The target is holo-[acyl-carrier-protein] synthase from Bacteroidota.

Target sequence: MILGIGTDLVETARLARRLDDRQFLETVFTSAEIKYCLSKGHPEQHLAARFAAKEAYMKALGTGWSKHADFKEIEVQNSPEGGPLIVLSGATKRYFDKSELKDIFVSLSHTSQHAVAYIIITK

Starting nanobody binder, numbered sequentially along the chain: EVQLVESGGGVVQPGGSLRLSCAASGFTFSNYIMYWYRQAAGIERELIAAIGFLGSAQYVDSVKGRFTISRDNSENTMYLQMNSLRAEDTGLYYCARPSKPGLAGGNPEAMASWGQGTLVTVSS

Structure prediction before any mutation:
């Protein structure tokens, strides 16, 4: 059963201006996400997609303002098959588990100028 | 050392406009999701708007379409443009910061720092 759907669109230029701001990157992204994205020819596109995924996650919860979510605790990983998946940690995971939610599905896409993420959360 | 200073409040007629500012110091402003709250007399503080690291905005339904939140990270300042003001918009307006960078969630009990507030009065 679908609890909610979230989507977010992010301008890649906004991430491009932060590529040398290590404190910002470490606030928003995990070490694994940073390592993966910086290994790409256009890191800003991949960072923007992951940022969009974290925002879309919060929208899919349908709460907006009321619930604990730490950006660094919403990690985008690649499955062995190569597709993206969301892994929660910390207090963000504890909230998800306590809410008895089931699965998180994610889809990412980007151009040179924009990245988009869709999130579906099931119950 | 964390300081949040609101300004721009005043008295305005219904339908009028005001622009509020929140000047921040003592922390890395650009790494925080920032919030505007208001408090009418005899009522608890209520969230009205939030702005993310990259400028994405969220609003409660009662102000959506009338208020615009924005931020200038180079000036460590957040803004609230208030248009089409109504009598029910009267109150003290506060900016607020969560307990740590990267944290979302706008429950007022989760805010670690508050400004002193700026008064907005909408009266004919």
């Amino acid at each position: 059963m679908i609890l909610g759907i979230g989507t977010d669109l992010v301008e890649t230029a906004r991430l491009a201006r932060r590529l040398d701001d290590r404190q910002f990157l470490e606030t928003v992204f995990t070490s694994a996400e940073i390592k993966y994205c910086l290994s790409k020819g256009h890191p800003e596109q991949h960072l923007a997609a992951r940022f969009a995924a974290k925002e879309a996650y919060m929208k899919a919860l349908g709460t907006g303002w009321s619930k604990h979510a730490d950006f660094k605790e919403i990690e985008v990983q690649n499955s062995p098959e190569g597709g993206p998946l969301i892994v929660l940690s910390g207090a963000t995971k504890r909230y998800f588990d306590k809410s008895e939610l089931k699965d998180i599905f994610v889809s990412l896409s980007h151009t040179s100028q924009h990245a988009v993420a869709y999130i579906i959360i099931t119950k | 050392e964390v300081q949040l200073v609101e300004s721009g409040g005043g008295v305005v007629q219904p339908g009028g406009s005001l622009r509020l500012s929140c000047a921040a110091s003592g922390f890395t402003f650009s790494n925080y999701i920032m919030y505007w709250y208001r408090q009418a007399a005899g009522i608890e503080r209520e969230l009205i708007a939030a702005i993310g690291f990259l400028g994405s905005a969220q609003y409660v339904d009662s102000v959506k379409g009338r208020f615009t939140i924005s931020r200038d990270n180079s000036e460590n300042t957040m803004y609230l443009q208030m248009n089409s003001l109504r009598a029910e918009d009267t109150g003290l307006y506060y900016c607020a910061r969560p307990s740590k960078p990267g944290l979302a969630g706008g429950n007022p009990e989760a805010m670690a720092s508050w400004g002193q507030g700026t008064l907005v009065t909408v009266s004919s």

All structures and effects on binding described here are computational predictions, not measurements.

## Trial 1: Y59S

Binder Y59, in CDR2, only grazes target W65. Y59S probably makes no difference to predicted binding. Serine holds no lasting contact with the target, which suggests that the tyrosine ring contributes little. The starting design remains the running best.

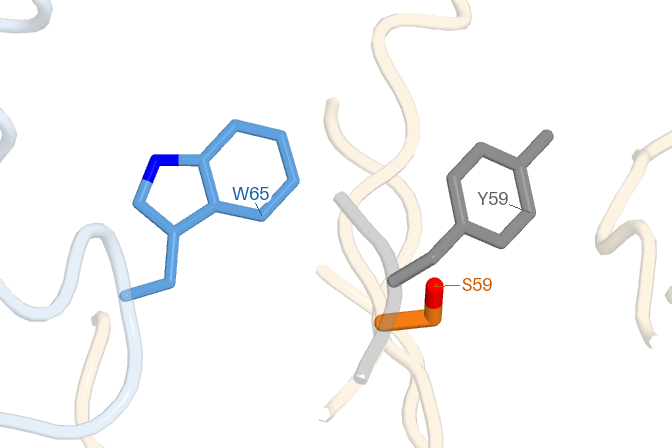
Y59S beside target W65, with the old side chain in gray, the new one in orange and the target in blue. Only one of the repeated predictions is pictured each time, with dashes for its possible hydrogen bonds; the text counts only contacts that most of the models share.

## Trial 2: Y35W and L54E

Binder Y35 in CDR1 brushes target W65, while L54 in CDR2 lies against target R14 and F51 and forms a backbone hydrogen bond to R14. The variant is predicted to perform worse than the running best. W35 rests on target W65, and salt bridges join E54 to target R18 and binder K100 to target E73. However, position 54 loses the hydrogen bond and the contact with target F51. A charge may suit this partly hydrophobic site poorly, although neither replacement is tested alone.

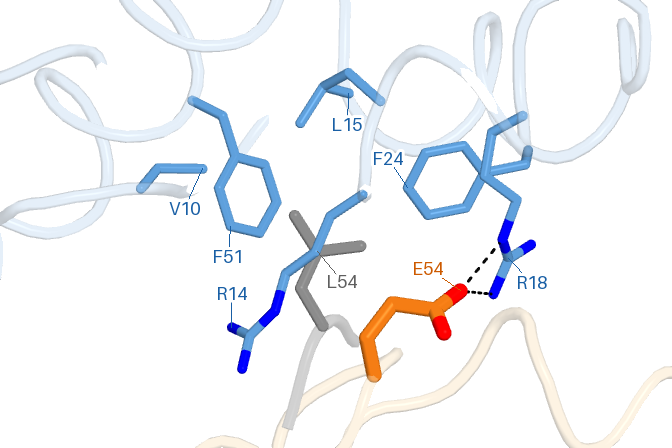
L54E among target V10, R14, L15, R18, F24 and F51.

## Trial 3: G102Y

Binder G102, in CDR3, shares a backbone hydrogen bond with target F71. With G102Y installed, the nanobody is expected to be an inferior binder. Tyrosine keeps that bond and reaches target F24, T27, V28 and F71, but binder N31 and I33 lose target F24 and F71, respectively, and contacts around target W65 rearrange. The ring may compete for a surface that CDR1 already covers.

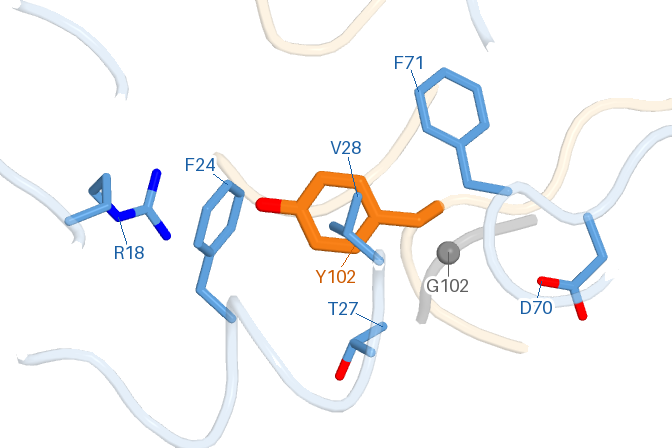
G102Y near target F24, T27, V28 and F71.

## Trial 4: G102L and A104Y

In CDR3, G102 and A104 form backbone hydrogen bonds with target F71 and A69, respectively, and A104 also sits against target M58 and A69. Relative to the running best, the variant is predicted to bind far worse. No reliable bound arrangement emerges, so contacts cannot explain the result. Crowding at position 102 would agree with trial 3, but the replacements are not separated here.

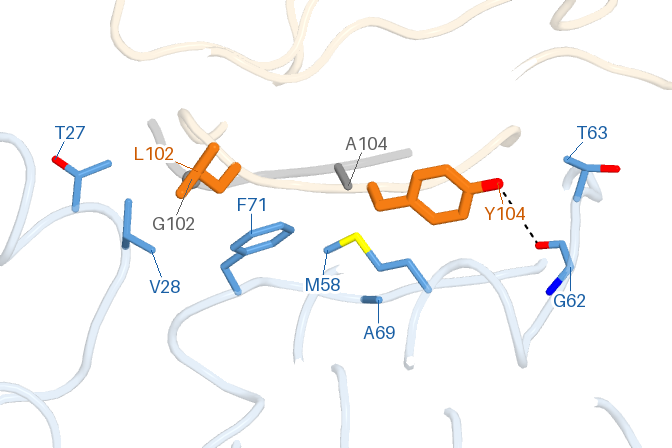
G102L and A104Y with target T27, V28, M58, A69 and F71.

## Trial 5: P101Y

Binder P101, in CDR3, makes only glancing contact with target T27. Introducing P101Y sharply decreases predicted affinity. The variant cannot be placed on the target with confidence. Because proline restricts the backbone, its role may be to shape the loop for neighboring contacts.

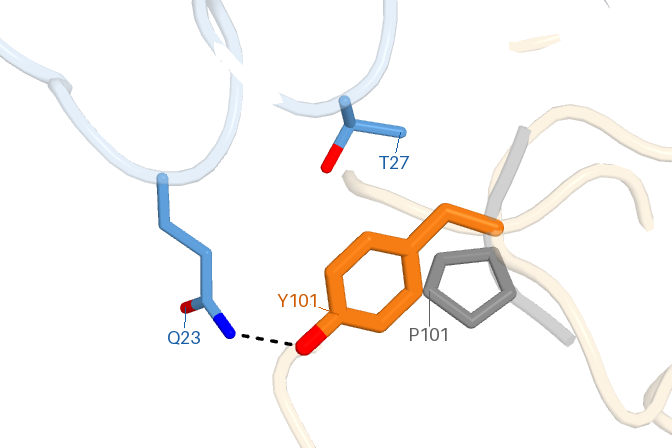
P101Y beside target Q23 and T27.

## Trial 6: L54D and Q58W

In CDR2, L54 contacts target R14 and F51, and Q58 leans on target W65. Computed binding is greatly worsened by the pair. The bound geometry is too uncertain to assign contacts. Aspartate removes hydrophobic surface and tryptophan adds bulk, and either could be responsible.

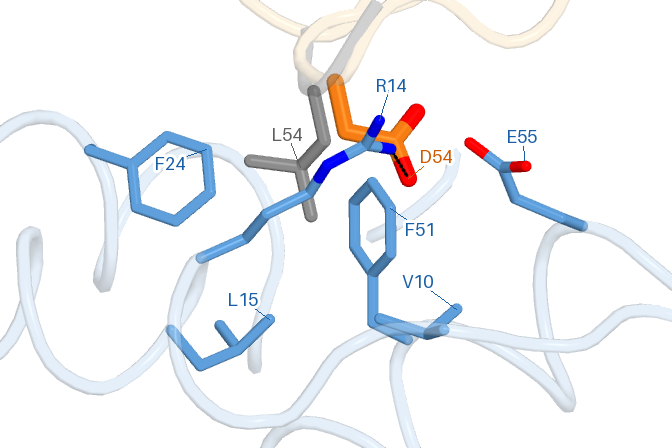
L54D among target R14, L15, F24, F51 and E55.

## Trial 7: Y35P and Y59R

Binder Y35 in CDR1 and Y59 in CDR2 both skim target W65. Replacing them probably has no effect on modelled binding. Neither new residue engages the target steadily, while binder F53 picks up target T27. Both tyrosines appear dispensable in this background, and the running best is unchanged.

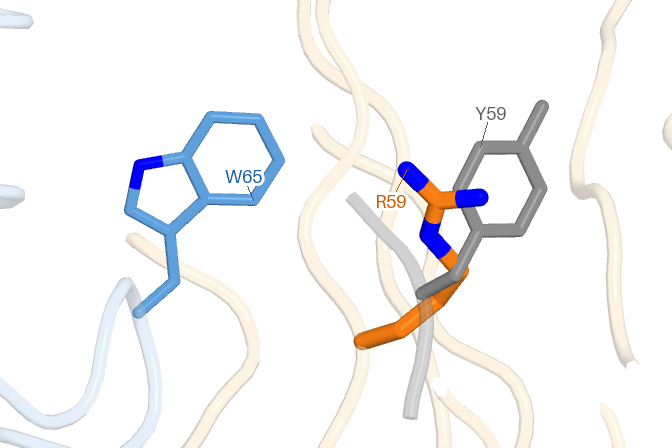
Y59R beside target W65.

## Trial 8: P101N

Asparagine replaces the CDR3 proline that lightly touches target T27. Against the target, this variant is predicted to perform far worse than the running best. It yields no dependable complex. A small polar residue fares like the large aromatic one in trial 5, pointing to the loss of proline's backbone constraint as the likely cause.

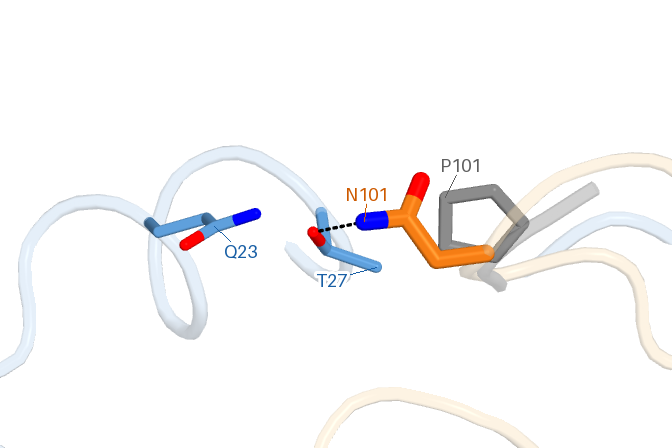
P101N beside target Q23 and T27.

## Trial 9: S30N and Q58T

Binder S30 in CDR1 just reaches target R18, and Q58 in CDR2 rests on target W65. With both replacements installed, the nanobody is expected to be an equivalent binder, and neither is retained. N30 stays peripheral, T58 largely withdraws from target W65, and binder A104 gains target F71. Close packing by Q58 therefore seems optional.

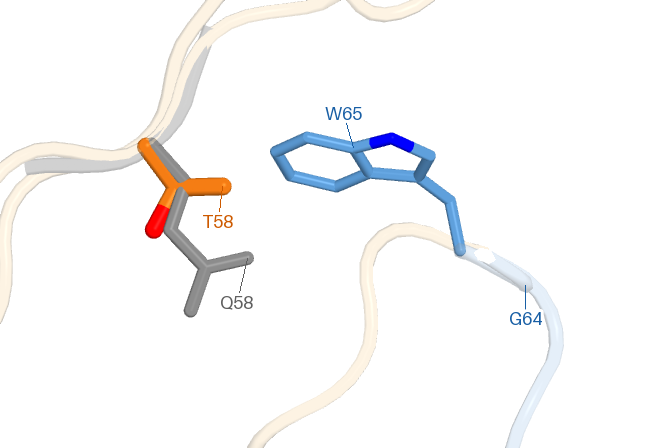
Q58T near target G64 and W65.

## Trial 10: S30G and A104Y

Binder S30 grazes target R18, while A104 contacts target M58 and A69 and pairs with the A69 backbone. The variant is predicted to bind better and becomes the running best. G30 remains marginal. Y104 keeps alanine's contacts and extends to target G62 and T63, hydrogen bonding to their backbones, and binder G106 gains a backbone bond with target G64. In exchange, binder L47 and Q58 leave target W65, and S56 loses its hydrogen bond to target E55. Tyrosine's reach or glycine's flexibility could supply the gain. Since tyrosine can fit at 104, G102L is the likelier cause of the trial 4 result.

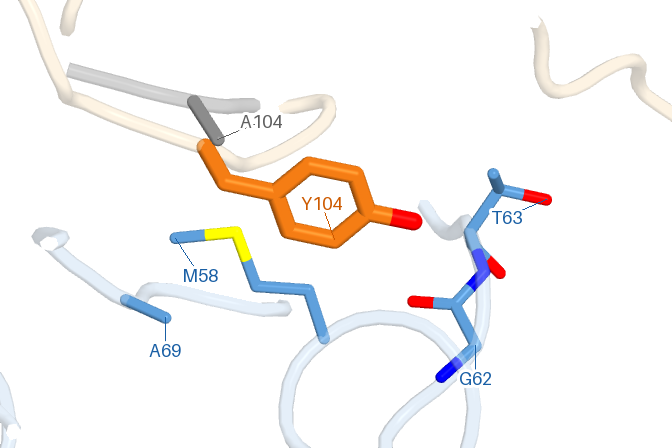
A104Y among target M58, G62, T63 and A69.

## Trial 11: N31L and Y104A

In the running best, CDR1 residue N31 hydrogen bonds to target R18 and touches target F24, while Y104 spans target M58, G62, T63 and A69. Introducing N31L and restoring alanine increases predicted affinity, so the running best now carries S30G and N31L. L31 lies against target Q23 and F24. The tyrosine's extra contacts disappear, but binder S56 regains target E55, and binder A50 and Q58 settle on target W65. Leucine plausibly suits the aromatic face of target F24 better than a polar amide does, although its effect is not isolated.

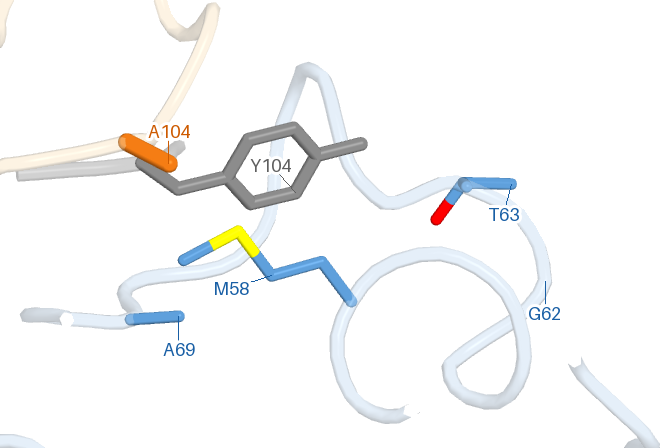
Y104A among target M58, G62, T63 and A69.

## Trial 12: K100Y and G106P

In CDR3, K100 forms a salt bridge with target D70, and G106 shares a backbone hydrogen bond with target W65. Computed binding is much worsened. Y100 touches and hydrogen bonds to target D70 without pairing its charge. P106 rests on target W65 without the backbone bond, and binder L103 loses target D70. The missing charge, proline's rigidity and lack of an amide hydrogen, or a combination may account for the drop.

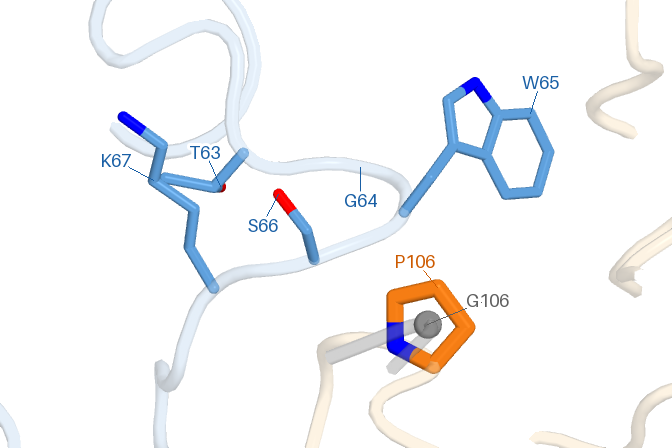
G106P alongside target T63, G64, W65, S66 and K67.

## Trial 13: A104D

Binder A104 sits against target M58 and bonds to the target A69 backbone. A104D probably impairs modelled binding. Aspartate keeps both interactions and adds a salt bridge with target K67, while binder S56 loses target E55. The cost of stripping water from a carboxylate beside methionine may outweigh the new charge pair.

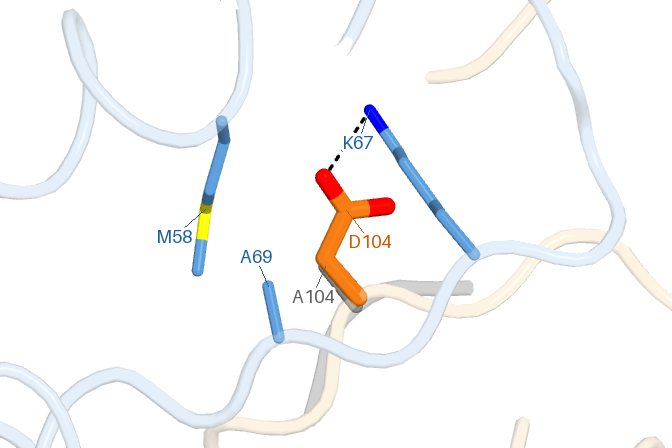
A104D near target M58, K67 and A69.

## Trial 14: L31R and Q58I

Binder L31 covers target Q23 and F24, and Q58 contacts target W65. The variant is predicted to perform worse than the running best. R31 trades its packing for a hydrogen bond to target T27, I58 stays on target W65, and binder L103 loses target H68. Given the tolerance at 58 in trial 9, losing leucine's hydrophobic contact is the likelier cause.

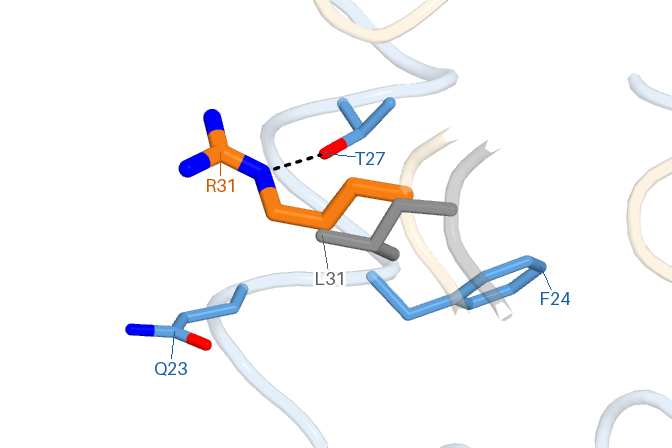
L31R near target Q23, F24 and T27.

## Trial 15: G106R

Binder G106 pairs with the backbone of target W65. With G106R installed, the nanobody is expected to be a poorer binder. Arginine lies against target W65, but the hydrogen bond is lost, as with proline. Glycine probably permits a close backbone approach that these side chains hinder.

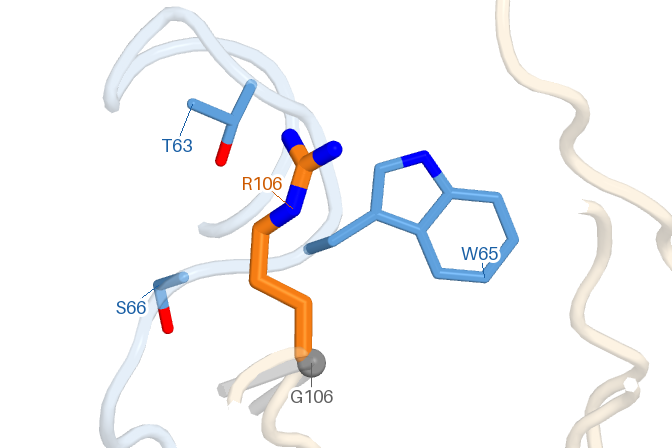
G106R alongside target T63, W65 and S66.

## Trial 16: Q58K

Binder Q58, in CDR2, leans on target W65. Relative to the running best, Q58K is predicted to bind about the same and is not carried forward. Lysine keeps the contact, suggesting that its aliphatic stem serves as well as glutamine's.

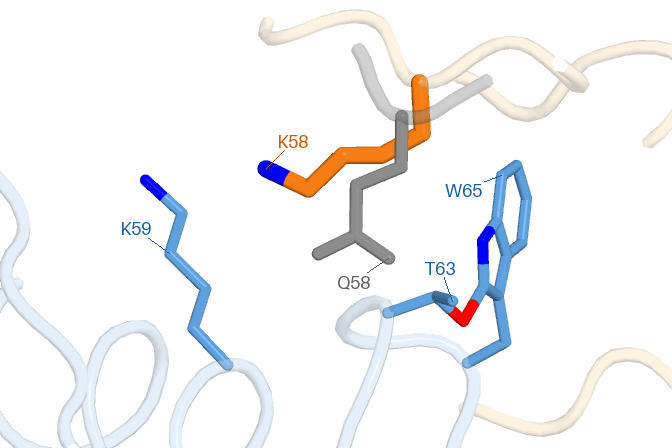
Q58K near target K59, T63 and W65.

## Trial 17: F53L

Binder F53, in CDR2, contacts the hydrophobic cluster of target F24, V28, F51 and F71. Introducing F53L greatly increases predicted affinity, and the variant becomes the running best. L53 retains only target F24 and F71. Elsewhere, binder I33 gains target M58, Y35 hydrogen bonds to the target W65 backbone, and framework L47 reaches target S66. Binder A50 loses its packing and G106 its backbone bond with target W65, and S56 releases target E55. The local contacts alone do not explain the gain, but the smaller side chain may let the whole binder seat more favorably.

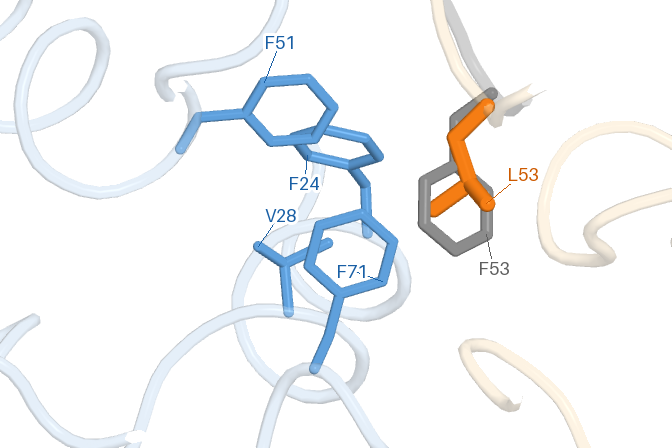
F53L among target F24, V28, F51 and F71.

## Overall best design

The best design carries S30G, N31L and F53L. It is predicted to bind far better than the start, with a confidently modelled interface.

Final sequence: EVQLVESGGGVVQPGGSLRLSCAASGFTFGLYIMYWYRQAAGIERELIAAIGLLGSAQYVDSVKGRFTISRDNSENTMYLQMNSLRAEDTGLYYCARPSKPGLAGGNPEAMASWGQGTLVTVSS

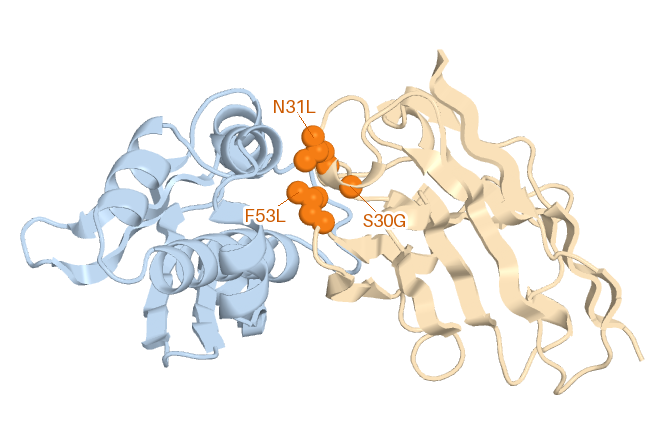
The whole final complex, with the target in pale blue, the binder in pale orange and side chains that differ from the start as orange spheres.

## What the predictions favor

The predictions favor medium-sized hydrophobic side chains over the target's helical patch of F24, F51, M58 and F71. Binder L31, I33, L53 and L54 cover it, and leucine in place of phenylalanine at 53 is the only gain traced to a single replacement.

Along the target loop leading to F71, they favor backbone pairing by CDR3. In the final design, binder G102, A104, G105 and G106 bond with target F71, A69, W65 and S66, respectively. Binder K100 supplies a positive charge opposite target D70, L103 covers target H68 and D70, and P101 probably holds the loop's shape. Position 104 accommodates alanine or tyrosine, while binder positions 30, 58 and 59 tolerate several replacements.

The predictions disfavor replacing binder P101, adding bulk at G102 or G106, and placing aspartate at 104. Charged residues at 31 and 54 also appear unfavorable, although they occur only in paired replacements. An added salt bridge or broader packing does not by itself improve predicted binding to this target.